# Side-chain replacements in a minibinder for a peptidoglycan-binding protein

The target is a peptidoglycan-binding protein from Rhodospirillaceae.

Target sequence: MAIPTIEDILDEVLRSEGGFVEDPADPGGATNRGISLRYARGVGLDNDGDGDTDRDDILRVTAEQVRDLYRADFWERPGINRLPGEIQPVMLDWAVTSGPPRPVMALQRLISMAQIGFELDDDGVIGPKTRRAAEHAQAEMGPYLNNAIVDERLDFYRRLVARRPAAARFLYGWLARAERFRKETRIAA

Starting binder: MKPSFKLLVFAASDFVSSGSEATKELLSEYGVTQSDLDFLLERASKDRMEAMKEFREKLKKILEKK

Predicted structure:
Amino acid sequence: MAIPTIEDILDEVLRSEGGFVEDPADPGGATNRGISLRYARGVGLDNDGDGDTDRDDILRVTAEQVRDLYRADFWERPGINRLPGEIQPVMLDWAVTSGPPRPVMALQRLISMAQIGFELDDDGVIGPKTRRAAEHAQAEMGPYLNNAIVDERLDFYRRLVARRPAAARFLYGWLARAERFRKETRIAA
Amino acid sequence: MKPSFKLLVFAASDFVSSGSEATKELLSEYGVTQSDLDFLLERASKDRMEAMKEFREKLKKILEKK
Repeated sequence: MAIPTIEDILDEVLRSEGGFVEDPADPGGATNRGISLRYARGVGLDNDGDGDTDRDDILRVTAEQVRDLYRADFWERPGINRLPGEIQPVMLDWAVTSGPPRPVMALQRLISMAQIGFELDDDGVIGPKTRRAAEHAQAEMGPYLNNAIVDERLDFYRRLVARRPAAARFLYGWLARAERFRKETRIAA
Repeated sequence: MKPSFKLLVFAASDFVSSGSEATKELLSEYGVTQSDLDFLLERASKDRMEAMKEFREKLKKILEKK
């Protein structure tokens, strides 16, 4: 199967998010297409043009708006779009499922382990040093850098289930999703 | 292009996950034996990052002999 593109990942997030729901116990407030009122207020969403973010803005959220918010918040703002293109899909898919710091920390740890001349803090933030180090790592390790990130993601899910055994019923699906990003490493002659 | 030392370390991690015969064959070209890989597999089942660090040091020694 082909590795999902950035757009495929964003489309899948849109399909997996539900429609409008409102749970008084949910601190995020009303949610539509995965966008909560709390989140929408943080980014200043104003679909009804009244100058603030309220429930009516959430009701009017379009699929295109959600795609743009996910692109901005998970791909652009964290800096995943500035990493080598070869690892952006696995980094983004993990970021949208677990938050951007998790894949970034994994990448930073892998680079430090590789001893390619960069010692990185695993702070979960893509700064200039992390970006440069990732470029060197990609050039040196090719598709194996991507696959190492997949492996870290698999380990993350296994550890999550070890801590929360009730989640074991989701493990197969999580592992299968992560494995979609593993690249073929056989070199054609 | 010859694979770099770092590439071989990460290829070994990929072999642990995939069982790829092509990756095993690549590693064997550089002196990595089945015994080396069996050790890596056992250690990686407990802690993959530490196993990679241990294998990295073992691989340095393997390559120095070539």

Every structure and every statement about binding here comes from computation, not experiment.

## Polar contacts around the target's Y144 and D151

The first variant, D14E, is predicted to bind worse than the starting design. In binder helix 1, D14 lies against the target's Y144, hydrogen-bonds to N147 and forms a salt bridge with R182. With glutamate, the binder cannot be placed reliably. The charge is unchanged, so the extra carbon may carry the carboxylate past its partners.

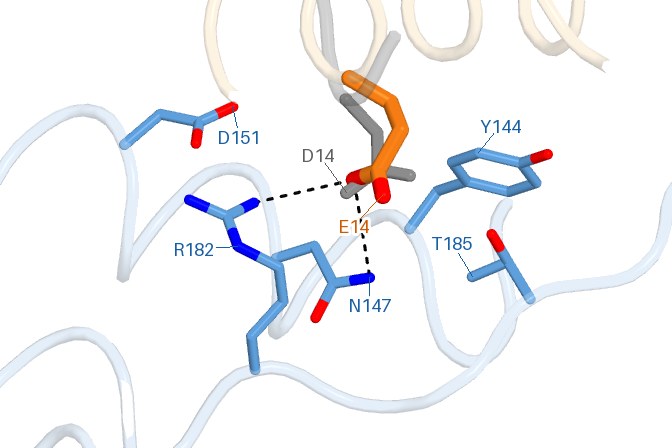
D14E near the target's Y144, N147 and R182, with the old side chain in gray, the new one in orange and target residues in blue. In every panel, a dashed line is a polar contact in that particular model; some don't hold up in repeat predictions, and the text doesn't count them.

Pairing S17H with T23I is inferior by the score. S17, in helix 1, hydrogen-bonds to the target's D151, and T23, in helix 2, to Y144 and T185. Both hydroxyls disappear, and the modelled complex becomes uncertain. Either replacement could be responsible.

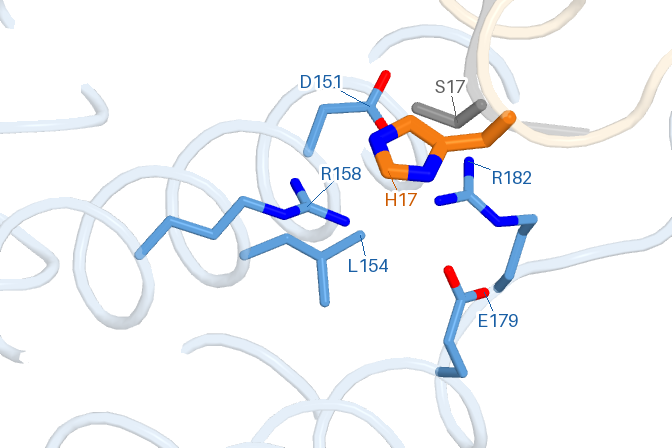
S17H beside the target's D151, L154 and R182.

R48W leaves predicted binding about the same. In helix 4, R48 forms salt bridges with the target's D151 and D155, but also sits near the like-charged R158. Tryptophan instead rests against L110, D151, E152 and D155. Elsewhere, the binder's D47 gains a salt bridge with the target's R159, while the binder's F10 loses touch with L145. Gains and losses appear to cancel, and the starting design stays.

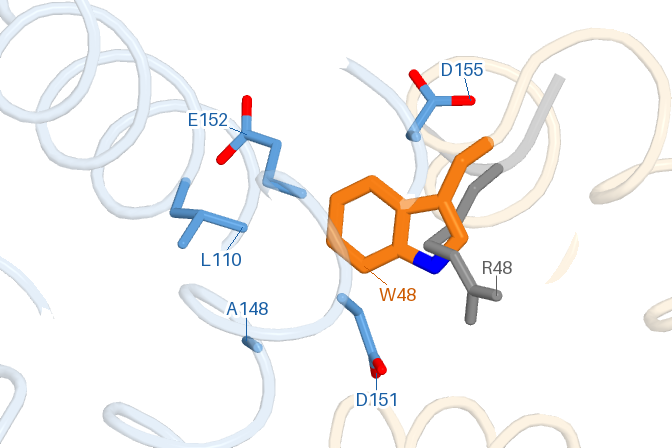
R48W among the target's L110, D151, E152 and D155.

T23E is predicted to impair binding, and no dependable arrangement emerges. Threonine's hydroxyl can both donate and accept hydrogen bonds with the target's Y144 and T185. Glutamate is longer and normally only accepts them, which may suit this spot poorly.

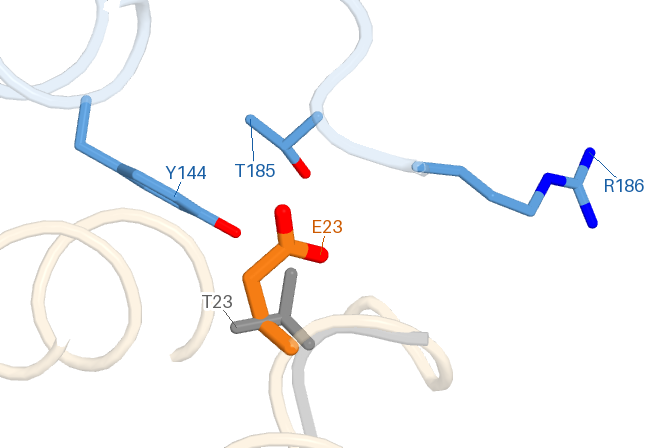
T23E laid onto the earlier design's pose, near the target's Y144, T185 and R186.

## The M113 and M141 surface and its edges

A variant carrying M52I and K60E, both in helix 4, is predicted to bind worse. M52 contacts the target's L110 and M113, and K60 hydrogen-bonds to Q115 in a target loop. Branched isoleucine may fit less readily than flexible methionine, and glutamate gives up lysine's donor group. The new contacts are uncertain, and the two effects cannot be separated.

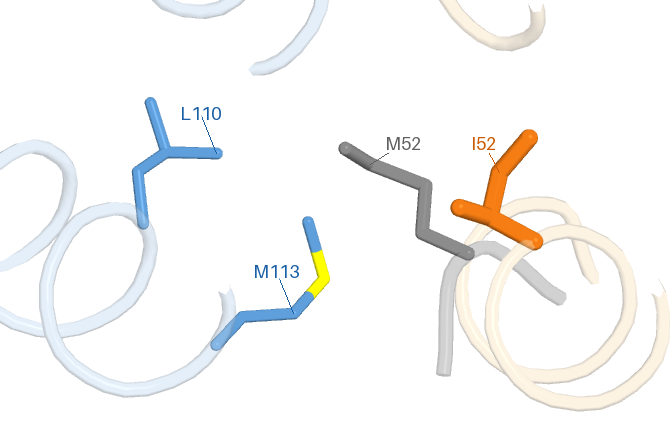
M52I next to the target's L110 and M113.

L7K together with K60L is also inferior by the score. L7, in helix 1, lies on the target's M141 and Y144, so lysine brings a charge to a largely nonpolar patch. Leucine at binder position 60 cannot hydrogen-bond to Q115 through its side chain. Either could explain why the model finds no convincing fit.

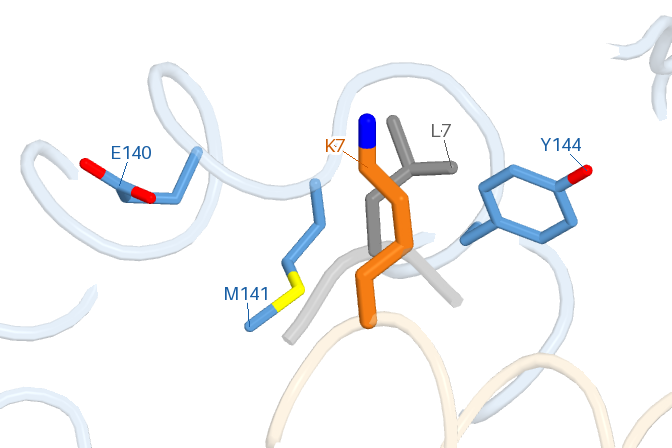
L7K near the target's E140, M141 and Y144.

With A11L, the prediction is for worse binding. The methyl group of A11, in helix 1, touches the target's Y144. The leucine variant has no well-defined placement, which suggests too little room for a larger side chain against that ring.

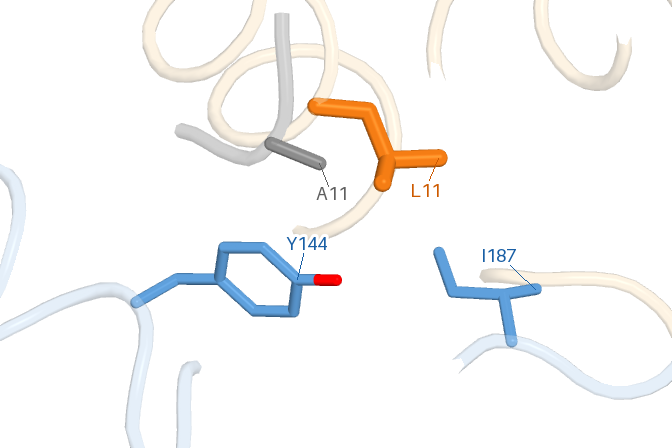
A11L beside the target's Y144 and I187.

The replacement A22Y is predicted to impair binding. A22, in helix 2, sits against the target's R186. Tyrosine can stack with arginine in principle, but here the binder's position becomes doubtful, perhaps because the ring crowds a close approach.

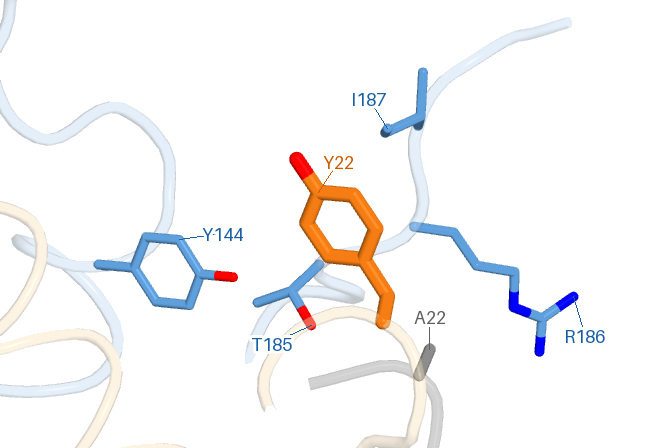
A22Y near the target's T185, R186 and I187.

Combining F10L and A11G gives a variant that is inferior by the score. From helix 1, F10 reaches the target's L110, M113, A114, M141, Y144, L145 and A148. Leucine offers less surface to this hydrophobic site, while glycine removes the methyl against Y144 and tends to loosen helices. Both are plausible causes, and no trustworthy structure distinguishes them.

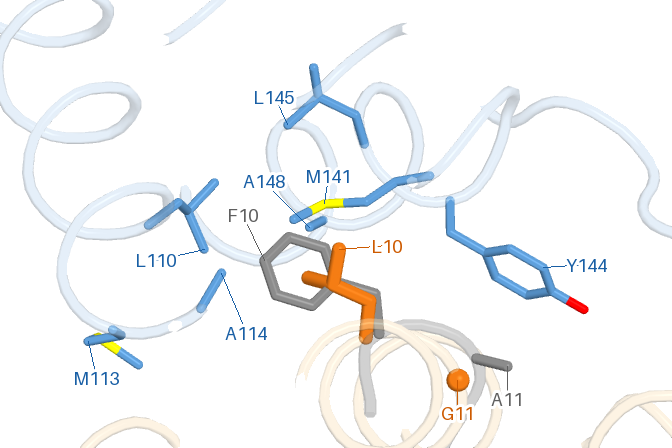
F10L and A11G with the target's L110, M113, M141, Y144 and A148.

K6R with A22E is predicted to bind worse. K6, in helix 1, touches the target's nonpolar A114, I116 and M141, where arginine adds bulk and keeps a charge. Glutamate at binder position 22 might be expected to pair with the target's R186, but the model is too unsure of the complex to show this. Neither replacement can be singled out.

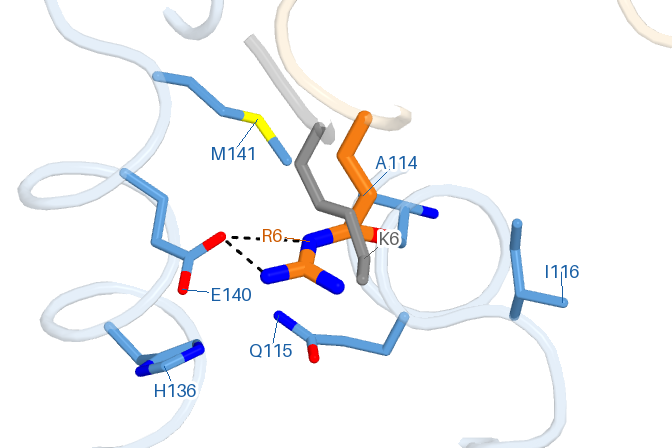
K6R near the target's A114, I116, E140 and M141.

The pair L7F and S17Q is predicted to impair binding. Phenylalanine puts a rigid ring where leucine meets the target's M141 and Y144, and glutamine lengthens the side chain that hydrogen-bonds to D151. Extra size at either site could account for the unresolved binding mode. The best design so far is still the starting one.

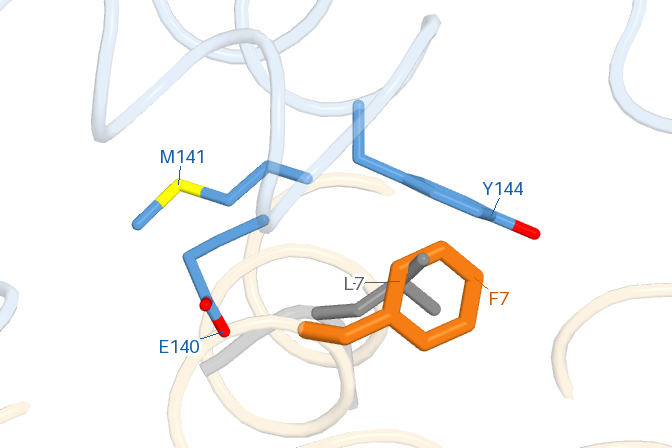
L7F beside the target's E140, M141 and Y144.

## Contacts from M113 to D155 and R159

V9L combined with R48W is predicted to bind far better, and becomes the best design so far. In helix 1, L9 touches the target's M113, as valine did. W48 again trades arginine's salt bridges for contact with L110, D151, E152 and D155, now with a backbone hydrogen bond to D155. The binder's D47 pairs with the target's R159, while its S4 loses one hydrogen bond to E140 and its F10 loses contact with L145.

Since R48W alone changed little, V9L appears to make the difference, at least alongside tryptophan. Leucine generally suits helices better than valine and may cover M113 more fully, though the contacts do not explain so large a gain.

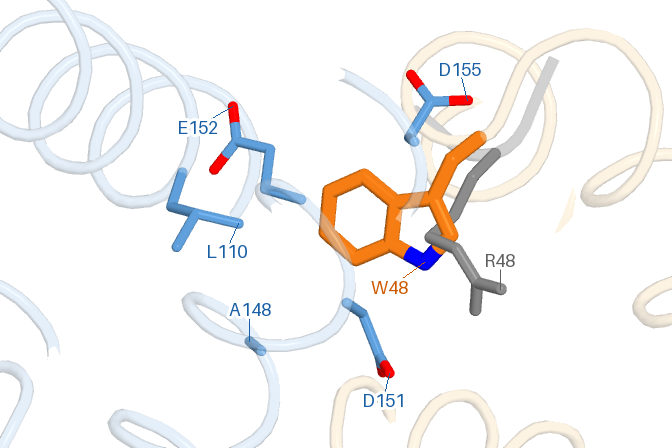
R48W with the target's L110, A148, D151, E152 and D155.

On this new background, D14N is far inferior by the score, with no reliable docking arrangement. Asparagine is about the size of aspartate and could still hydrogen-bond to the target's N147, but it cannot form the salt bridge with R182. Taken with D14E, this suggests that the position needs both negative charge and short reach.

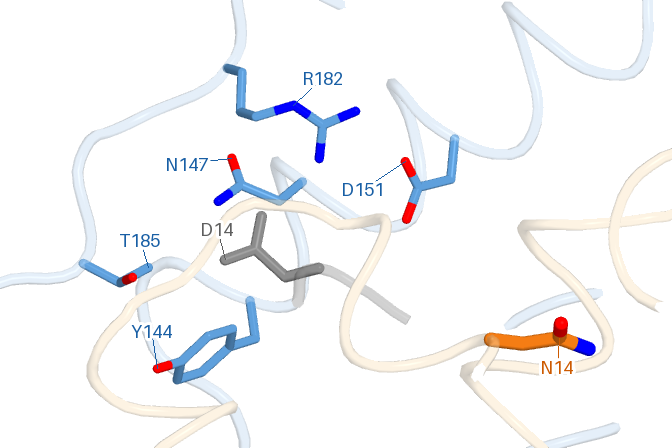
D14N laid onto the earlier design's pose, near the target's Y144, N147 and R182.

D47N is predicted to improve binding and is carried forward. D47, in a binder loop, forms a salt bridge with the target's R159, whereas asparagine only grazes R159 and D155. Losing that bridge does not explain a gain. One possibility is that a neutral side chain sits more comfortably near the acidic D155.

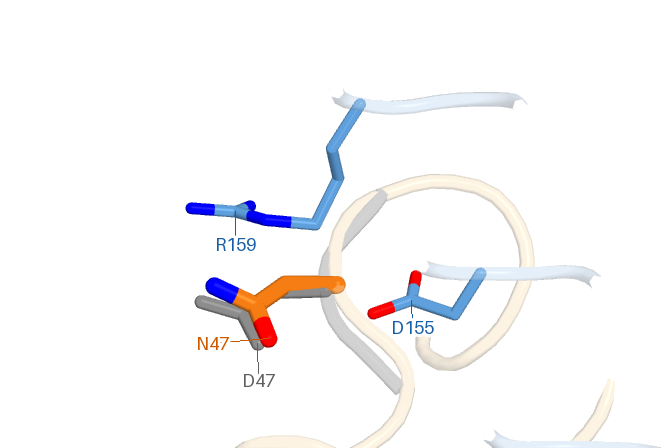
D47N near the target's D155 and R159.

Predicted binding is far worse with R56S. From helix 4, R56 hydrogen-bonds to the backbone of the target's M113, while serine makes no lasting contact with the target. The binder's L9 also loses M113, although its L26 picks up I187. Arginine's long reach seems to help hold this side of the interface in place.

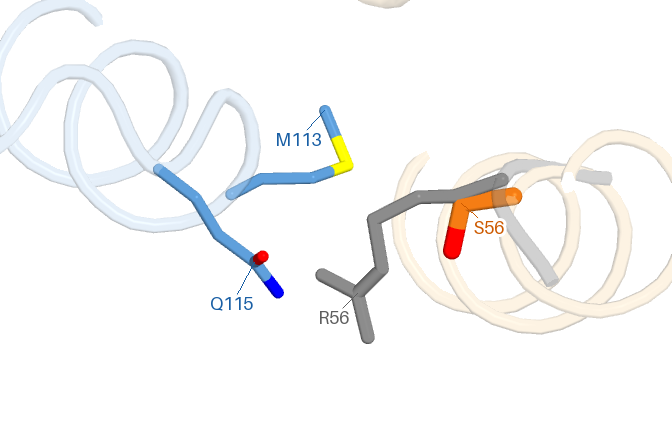
R56S near the target's M113 and Q115.

W48F is far inferior by the score. In the best design so far, W48 spreads across the target's D151, E152 and D155 and keeps its backbone hydrogen bond to D155. With phenylalanine, the model cannot settle on a complex. Arginine and tryptophan are both large and both carry NH groups, so a smaller, wholly nonpolar ring may be a poor match for this acidic surface.

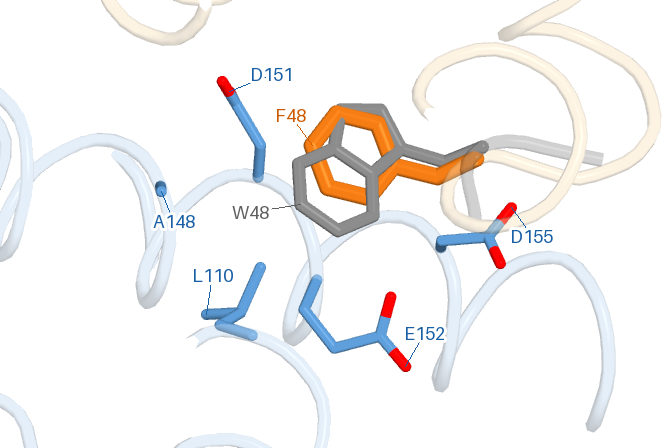
W48F among the target's D151, E152 and D155.

## Helix 1 against M141

The variant K6A is predicted to bind better and becomes the best design so far. Lysine at this point touches the target's A114 and I116, while alanine contacts M141. A small, helix-favoring residue probably spares this nonpolar patch a bulky, charged neighbor.

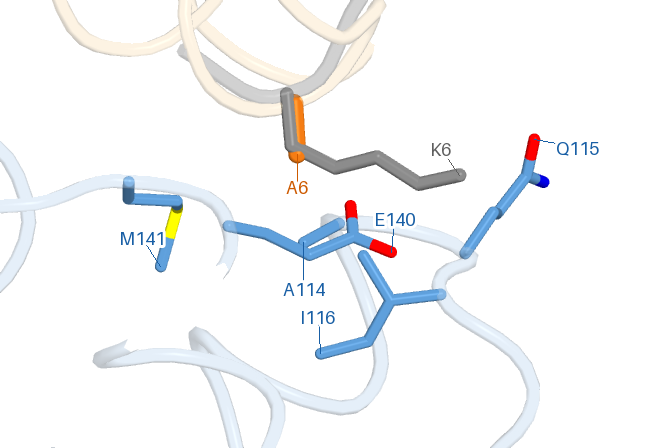
K6A near the target's A114, I116 and M141.

L7A scores about level with the best design so far and is not kept. Leucine rests on the target's M141 and Y144, whereas alanine only brushes them and E140. The binder's S20 also loses a hydrogen bond to T185, and its T23 no longer lies against Y144. These contacts do not explain the unchanged outcome, but leucine's bulk appears dispensable here.

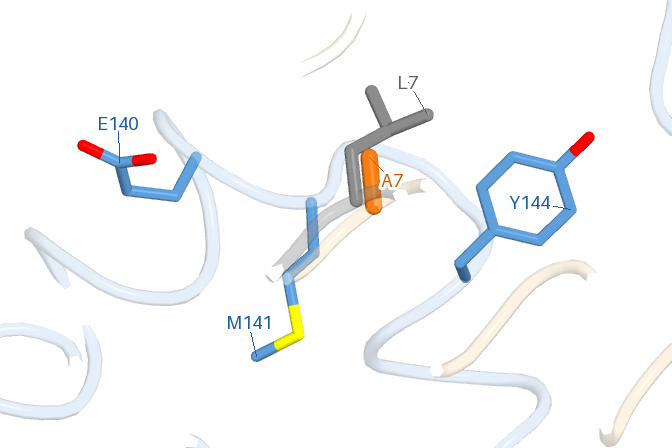
L7A beside the target's E140, M141 and Y144.

## The interface as a whole

The best design overall carries K6A, V9L, D47N and R48W. It is predicted to bind far better than the starting design, with a confidently modelled interface.

Final binder: MKPSFALLLFAASDFVSSGSEATKELLSEYGVTQSDLDFLLERASKNWMEAMKEFREKLKKILEKK

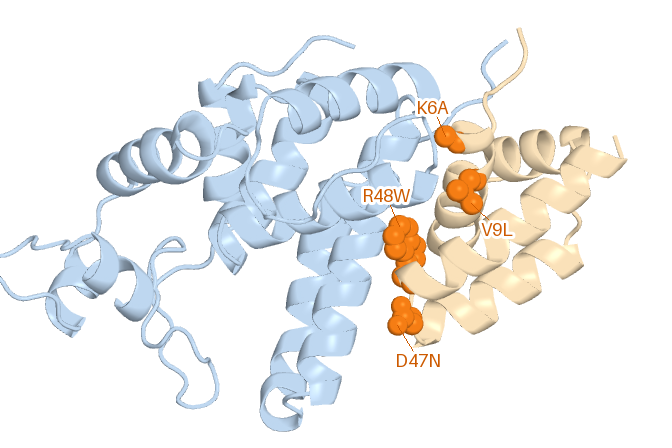
The final complex, with the target in pale blue, the binder in pale orange and the side chains that differ from the start as orange spheres.

The predictions favor a nonpolar center on the target's L110, M113, A114 and M141. The binder covers it with F10, leucine at position 9 and a small alanine at position 6, while M49 and M52 also meet M113. F10 has the broadest contacts, though it was never replaced alone. Position 7 tolerates either leucine or alanine.

Around that center, the predictions favor specific side chains: aspartate at binder position 14 for the target's N147 and R182, threonine at 23 for Y144 and T185, and arginine at 56 for the M113 backbone. Over the acidic D151, E152 and D155, they favor tryptophan at binder position 48, in combination with L9, and neutral asparagine beside it at 47. The hydrogen bonds from the binder's S17 and K60 are reasonable to keep, although both residues were replaced only in paired variants.

The changes to avoid, by these predictions, are adding bulk at binder positions 11 and 22, lengthening or neutralizing D14, putting glutamate at 23, and shrinking W48 or R56. Salt bridges need judging one by one: the predictions favor keeping the one to the target's R182, but not the one to R159.